Client: How can a binder cover a largely greasy surface while also satisfying the arginines around it? That is the problem at this site on a bacterial chemotaxis protein.

The target, possibly a single domain, is: MLNTWPQKYRTRFVDRFKKDFQEMTDRSKERFEGTVYSLLVDVNGYIPVHHRATSQPITGDRDKDLLYSRDQRLYNSNETEKRRASHTERFLLQTYIRDTGEILNDLSVPVYVNGKHWGAVVMGFNPDLLLA

The starting 70-residue minibinder is: MNEKFLVILLYAILLANGYGKSLFKNLGVYSKYDSDQVKEFYEELKKIVPKKILEKIYKKAVKIFKEDFN

Folding the sequences together gives this model.
Amino acid sequence: MLNTWPQKYRTRFVDRFKKDFQEMTDRSKERFEGTVYSLLVDVNGYIPVHHRATSQPITGDRDKDLLYSRDQRLYNSNETEKRRASHTERFLLQTYIRDTGEILNDLSVPVYVNGKHWGAVVMGFNPDLLLA
Amino acid sequence: MNEKFLVILLYAILLANGYGKSLFKNLGVYSKYDSDQVKEFYEELKKIVPKKILEKIYKKAVKIFKEDFN
Repeated sequence: MLNTWPQKYRTRFVDRFKKDFQEMTDRSKERFEGTVYSLLVDVNGYIPVHHRATSQPITGDRDKDLLYSRDQRLYNSNETEKRRASHTERFLLQTYIRDTGEILNDLSVPVYVNGKHWGAVVMGFNPDLLLA
Repeated sequence: MNEKFLVILLYAILLANGYGKSLFKNLGVYSKYDSDQVKEFYEELKKIVPKKILEKIYKKAVKIFKEDFN
């Protein structure tokens, strides 16, 4: 655990996976118009790798850091964030208000490693994308 | 369930499978256990989506996934 705001958690997985996962997360976000994020989250709500543009170093300006320093944080402060990370259904679709104030549809698909539930891919969309 | 959503969902399942394989490979632990969520979901969809439509959305999801990740 790092003594930071936003609270950051550095893990061995971040160091090993950053290069591959950065590409996967950024390319998948760009695939569908209206996609706000496409991220890997572990079962506890930890997001080790965030999009390049929003993985900026902490500046000390809390408004900027909330928006642009989003990697290596634990996202488990509400039921939506807990459910998207821990569910084992085929998929889970939830409408929620992001910590930045926007209303989104979150699509969560579980990720399994060695037959064990590890977490999920979560993709956030503007509501109009999924309703069209 | 509209076709656009099904393409996105199948793409997301392919992506989840890709992350799972990458995590498995990099952890260095050998295992016989894999989840084939794509195959399982495709079989579920066969029961409720006309065959021609399902083949179309599956081919589209796979095509765009391969364009993004080879």

Consultant: The binder lays its first helix across hydrophobic side chains of the target's helices and strands, while its second and third helices bring acidic groups to target Arg90 and Arg31. All structures and binding effects here, however plausible, are computed rather than measured.

Client: The first round makes L23M and F24Y in the binder's first helix. Leu23 sits against target Phe17, Phe21, Val113 and Trp118, and Phe24 against target Val113 and Asn114. Does the variant retain less affinity than the start?

Consultant: No, it is predicted to hold more, and it becomes the working design. Met23 keeps leucine's partners and adds target Phe13 and Leu40, while Tyr24 keeps the same neighbours. Flexible methionine may fill this aromatic pocket better, though either substitution could be responsible.

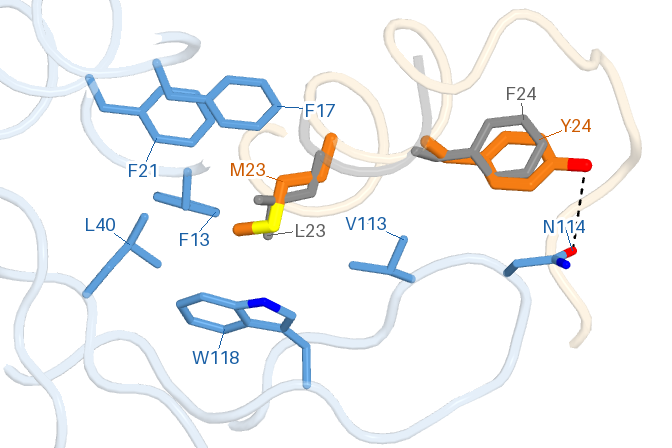
L23M and F24Y, old side chains gray and new ones orange, with target residues including Phe13, Leu40 and Asn114 in blue. Here and below, any dashes link polar atoms that lie close in one sampled model; the text counts only contacts that most of the models share.

Client: Binder Asn2, in a loop, grazes target Leu130, and Asn26 in the first helix hydrogen-bonds to target Arg16. With N2I and N26E, does the binder become less sticky?

Consultant: Yes, less sticky in the prediction, so neither is kept. Ile2 finds no steady partner, and Glu26 rests on target Phe17 without pairing with Arg16. The lost hydrogen bond may contribute.

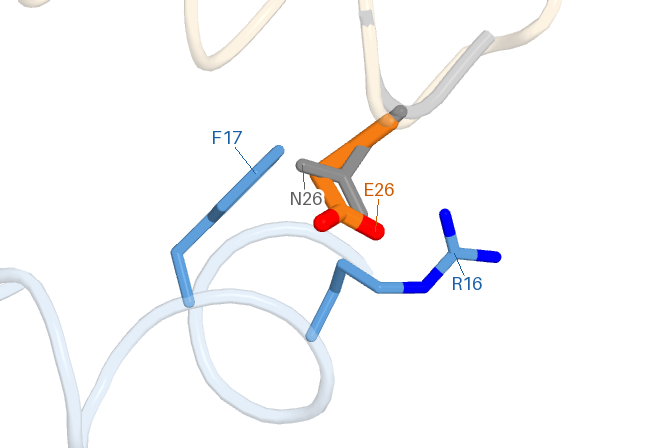
N26E beside target Arg16 and Phe17.

Client: In the first helix, Tyr11 lies against target Ser28, Arg31 and Phe32, and Leu15 against target Val121. Do Y11F and L15F reduce the binder's hold?

Consultant: Yes, the modelled hold is greatly reduced, and both are dropped. Phe11 keeps its neighbours and adds target Met123, but Phe15 hardly engages, and binder Phe5, Ile8 and Tyr19 lose contacts. A rigid ring at position 15 may unseat the helix, though the missing hydroxyl could also matter.

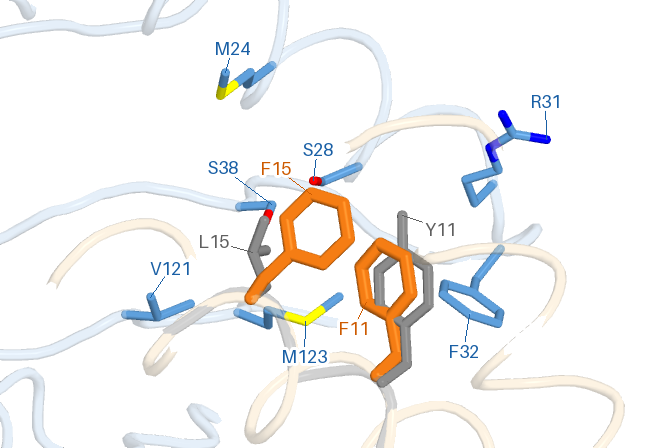
Y11F and L15F with target Ser28, Arg31, Phe32, Val121 and Met123.

Client: Binder Leu9 touches target Phe91 and Leu107, while Asp68 in the third helix forms a salt bridge with target Arg31. Are L9V and D68S tolerated without loss of affinity?

Consultant: No, predicted affinity is lost, and the working design stands. Val9 reaches the same partners, but Ser68 only brushes the target. Losing the charge pair is a plausible cause.

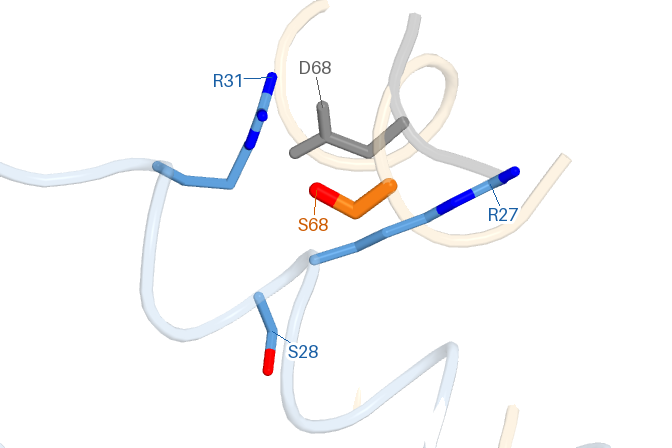
D68S near target Arg27, Ser28 and Arg31.

Client: Would you expect N2D and F69D to destabilise the complex? Binder Asn2 is peripheral, and Phe69 in the third helix covers target Met24, Arg27 and Ser28.

Consultant: Yes, the complex is predicted to be destabilised, so both are discarded. Asp2 stays peripheral and Asp69 makes no lasting contact. A short carboxylate probably cannot replace a ring lying over methionine and the carbon chain of arginine.

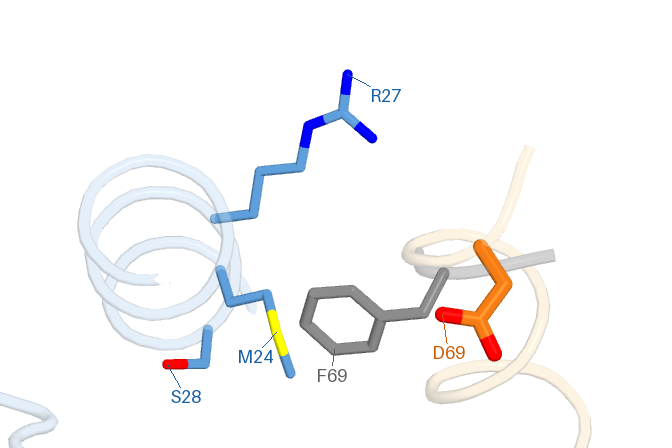
F69D with target Met24, Arg27 and Ser28.

Client: How do N2Y and Y11L alter recognition? They replace the binder's loosely engaged Asn2 and its ring against target Ser28, Arg31 and Phe32.

Consultant: Predicted recognition worsens sharply, and neither stays. Tyr2 has no stable contact, Leu11 merely skims target Phe32, and binder Phe5, Ile8 and Leu15 lose packing. This patch seems to suit a flat aromatic face better than a branched chain.

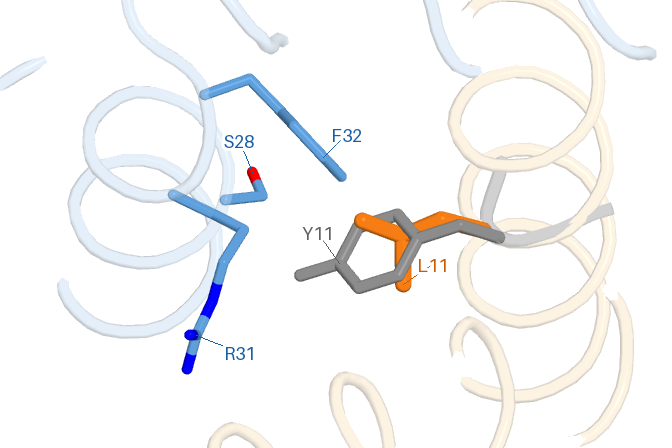
Y11L beside target Ser28, Arg31 and Phe32.

Client: Binder Leu9 meets target Phe91 and Leu107. Gln37, in the second helix, hydrogen-bonds to the target's Pro110 backbone and touches its Tyr112. Does a variant with L9H and Q37R retain less affinity?

Consultant: Yes, it is computed to retain less and is set aside. His9 keeps only target Phe91, Arg37 keeps only target Tyr112, and binder Ile13 and Ala16 leave target Val109. Both a polar ring in a greasy patch and the lost hydrogen bond may cost something.

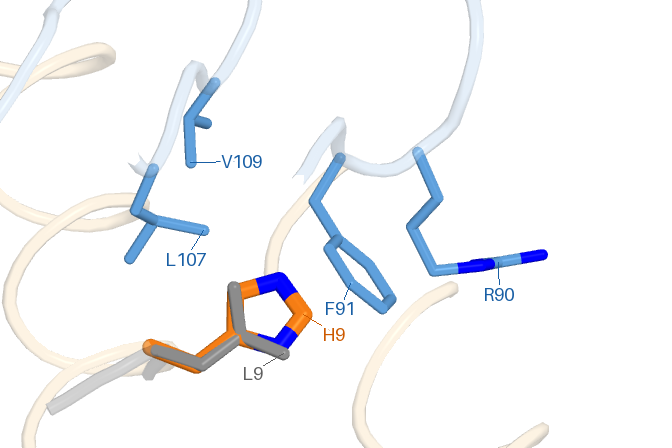
L9H with target Phe91, Leu107 and Val109.

Client: Binder Tyr19 nestles among target Phe21, Met24, Leu40 and Val121 and hydrogen-bonds to the target's Thr25 backbone. Binder Tyr24 touches target Val113 and Asn114. With Y19E and Y24R, is the binder less sticky?

Consultant: Yes, it is predicted to be less sticky, so the tyrosines stay. Neither new residue settles on the target, and binder Met23 loses some packing. Burying charge on this mostly nonpolar surface is probably too costly.

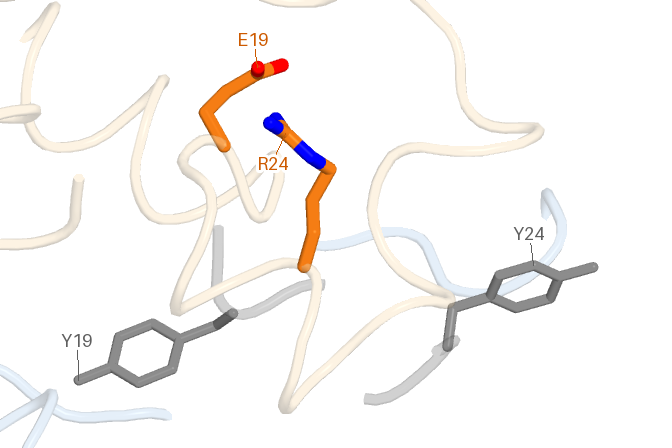
Y19E and Y24R, with the old binder laid onto the new pose and no target residue close enough to draw.

Client: Y19M replaces that same nestled tyrosine, and N26T replaces the asparagine bonded to target Arg16. Do they reduce the hold?

Consultant: No, the modelled hold is about the same, and the working design is unchanged. Met19 still touches target Phe21, Met24 and Leu40. Thr26 bonds to target Arg16 through backbone, hydrogen-bonds to target Asp20 and meets the target's Phe17 and Phe21. Methionine may be adequate, or threonine's gains may offset a loss.

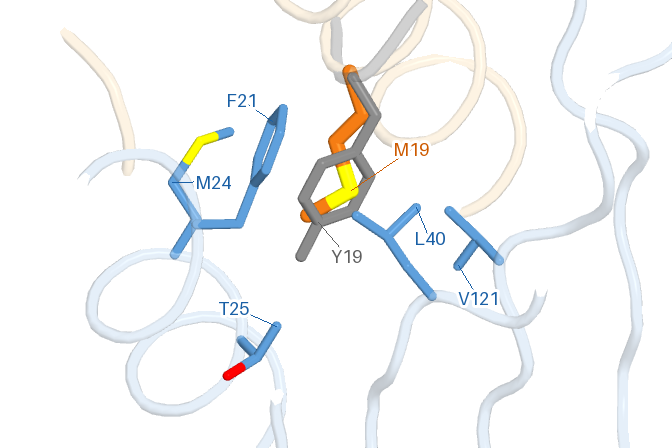
Y19M among target Phe21, Met24, Thr25, Leu40 and Val121.

Client: Are L15W and N26S tolerated without loss of affinity? Binder Leu15 rests on target Val121, and Asn26 has its bond to target Arg16.

Consultant: No, much predicted affinity is lost, and both are rejected. Trp15 reaches target Thr25, Ser38, Leu39, Leu40 and Val121, but the binder shifts and Ser26 disengages. Binder Phe5, Tyr11 and Tyr19 lose some packing, so the bulky indole may act as a wedge.

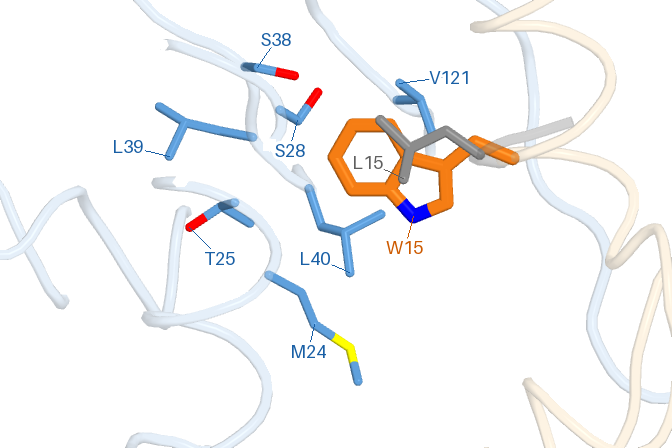
L15W with target Thr25, Ser38, Leu39, Leu40 and Val121.

Client: Ile8 in the first helix contacts target Phe32 and Phe125, and Asp68 pairs with target Arg31. Would you expect I8W and D68F to destabilise the complex?

Consultant: Yes, severely in the prediction, so neither is retained. Trp8 adds target Thr35, Met123 and Leu129, and Phe68 lies on target Met24, Arg27 and Ser28. However, the salt bridge disappears, and binder Phe5 and Phe69 lose contacts. The added bulk may displace more useful interactions.

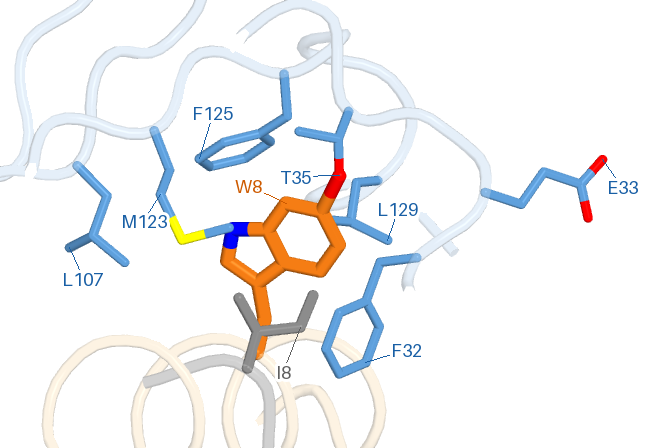
I8W with target Phe32, Thr35, Met123, Phe125 and Leu129.

Client: How do Q37W and D68Q alter recognition? The old residues supply the hydrogen bond to target Pro110 and a salt bridge to target Arg31.

Consultant: Computed recognition worsens greatly, and the pair is dropped. Trp37 leans on target Arg90 and Pro110, while Gln68 touches target Met24 and forms a backbone hydrogen bond with target Arg27. These apparently fail to replace the original polar links, both now gone.

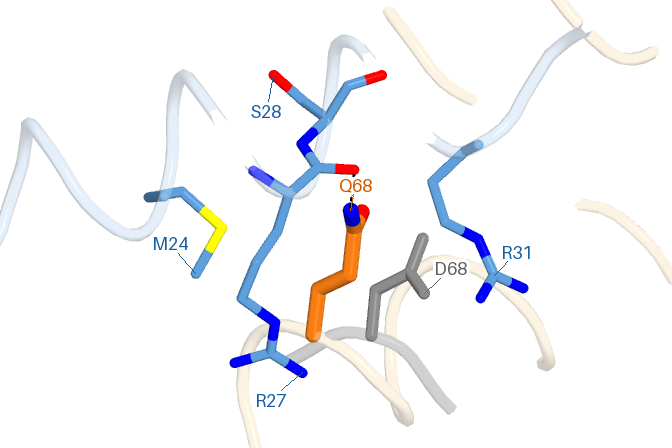
D68Q near target Met24, Arg27 and Arg31.

Client: Binder Tyr11 lies by target Arg31 and Phe32, and Tyr19 by target Phe21 and Met24. Does a variant with Y11E and Y19M retain less affinity?

Consultant: Yes, far less by prediction, and it goes no further. No reliable bound arrangement emerges, so contacts cannot explain this. Since Y19M is tolerated alongside N26T, suspicion falls on exchanging the ring at position 11 for a charge.

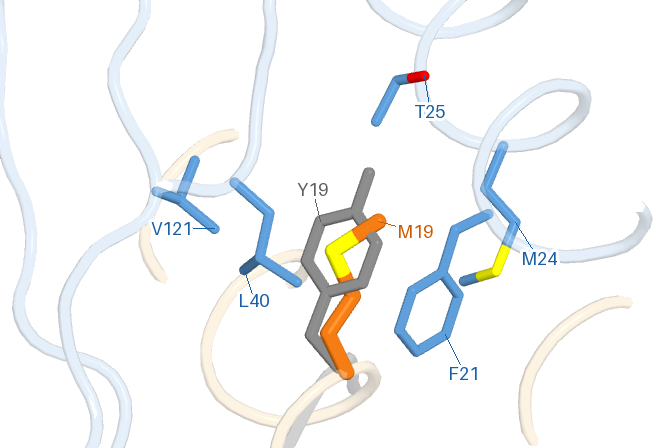
Y19M with target Phe21, Met24, Thr25 and Leu40.

Client: Binder Met23 occupies the aromatic pocket, reaching target Leu40, and Glu40 in the second helix forms a salt bridge with target Arg90. With M23L and E40Q, does the binder become less sticky?

Consultant: Yes, less sticky as modelled, so the working design remains. Leu23 keeps the aromatic neighbours but misses target Leu40, and Gln40 offers target Arg90 only a neutral hydrogen bond. Either difference could account for the decline.

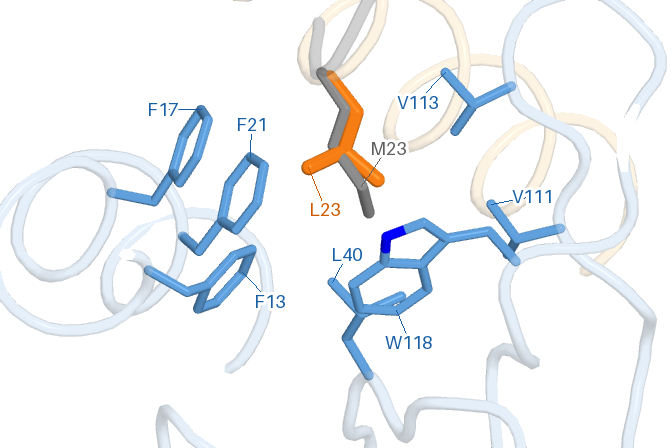
M23L among target Phe13, Phe17, Phe21, Leu40 and Trp118.

Client: In the first helix, Lys4 touches target Leu129, and Gly20 scarcely reaches target Val111, Tyr112 and Val113. Do K4L and G20L reduce the hold?

Consultant: No, the predicted hold is essentially unaffected, and they are not adopted. Leu4 still meets target Leu129 and Leu20 rests on target Val113, but binder Ala16, Ser22 and Met23 give up some packing. Gains and losses may cancel.

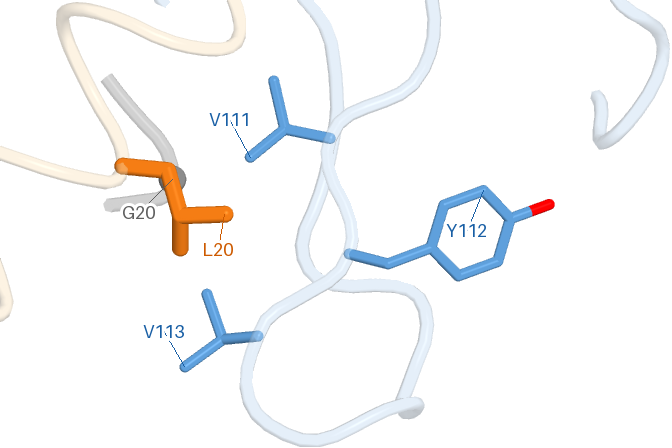
G20L beside target Val111, Tyr112 and Val113.

Client: Phe5 in the first helix sits against target Phe91, Leu93 and Leu130, and binder Met23 fills the aromatic pocket. Are F5I and M23F tolerated without loss of affinity?

Consultant: No, computed affinity falls, and neither is kept. Ile5 retains only target Leu130, whereas Phe23 keeps all of methionine's partners. That points toward position 5, although a stiff ring at 23 could also fit less comfortably.

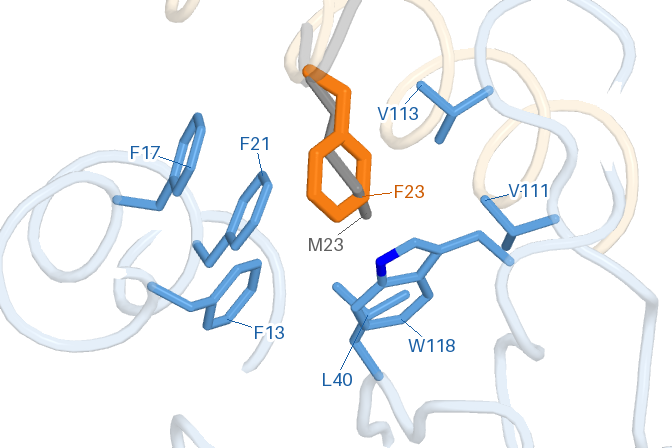
M23F among target Phe13, Phe17, Phe21, Leu40 and Trp118.

Client: Binder Tyr24 touches target Val113 and Asn114, and Gln37 engages target Pro110 and Tyr112. Would you expect Y24F and Q37D to destabilise the complex?

Consultant: Yes, a less stable complex is expected, so both are left behind. Phe24 keeps only target Asn114, and Asp37 just grazes target Arg90. Aspartate is shorter than glutamine and cannot donate a hydrogen bond to a backbone carbonyl, which may explain part of the loss.

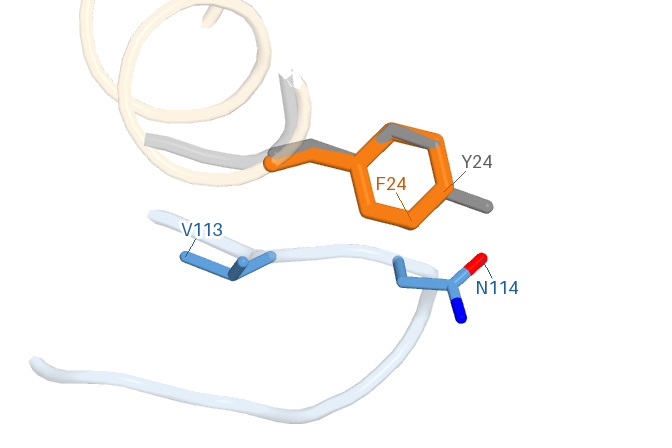
Y24F beside target Val113 and Asn114.

Client: Binder Asn2 brushes target Leu130 and Ala132, and Ile13 in the first helix rests on target Val109. How do N2S and I13Q alter recognition?

Consultant: Predicted recognition improves, and both enter the working design. Ser2 remains marginal, while Gln13 keeps target Val109 and adds a hydrogen bond to the backbone of target Arg90. Gaining a polar link while preserving packing is the likelier explanation, though the substitutions are not tested separately.

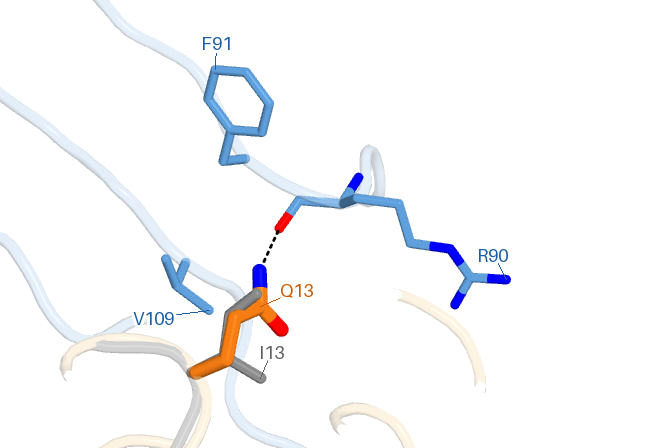
I13Q with target Arg90, Phe91 and Val109.

Client: Which design comes out best overall?

Consultant: The predictions favor the one carrying N2S, I13Q, L23M and F24Y: MSEKFLVILLYAQLLANGYGKSMYKNLGVYSKYDSDQVKEFYEELKKIVPKKILEKIYKKAVKIFKEDFN

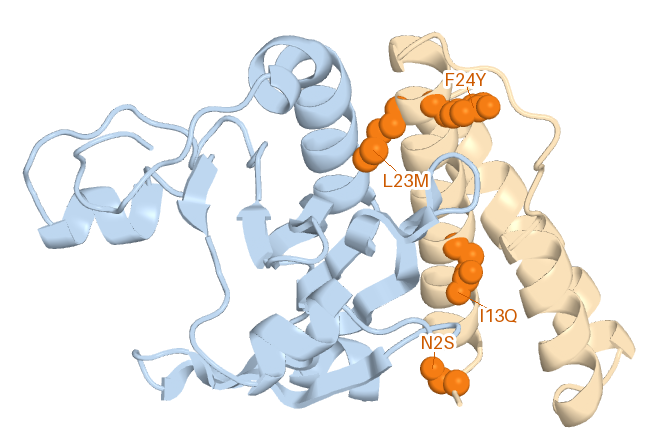
The whole final complex, target pale blue and binder pale orange, with side chains that differ from the start as orange spheres.

Client: What does this target want from a binder?

Consultant: The predictions favor a closely fitted, mostly hydrophobic first helix, although paired substitutions make each preference an inference. On the binder, that means rings at 5 and 11, moderately sized aliphatic chains at 8, 9 and 15, tyrosine or perhaps methionine at 19, and flexible methionine at 23 beside Tyr24. Phe69 extends the nonpolar cover from the third helix.

Around that core, they favor glutamines at binder positions 13 and 37 to hydrogen-bond with the target's backbone, and acids at 40 and 68 to pair with target Arg90 and Arg31. They disfavor large rings at 8 or 15, charges in place of the rings at 11, 19, 24 or 69, and giving up those polar links for extra bulk, even when the new side chain touches more of the target.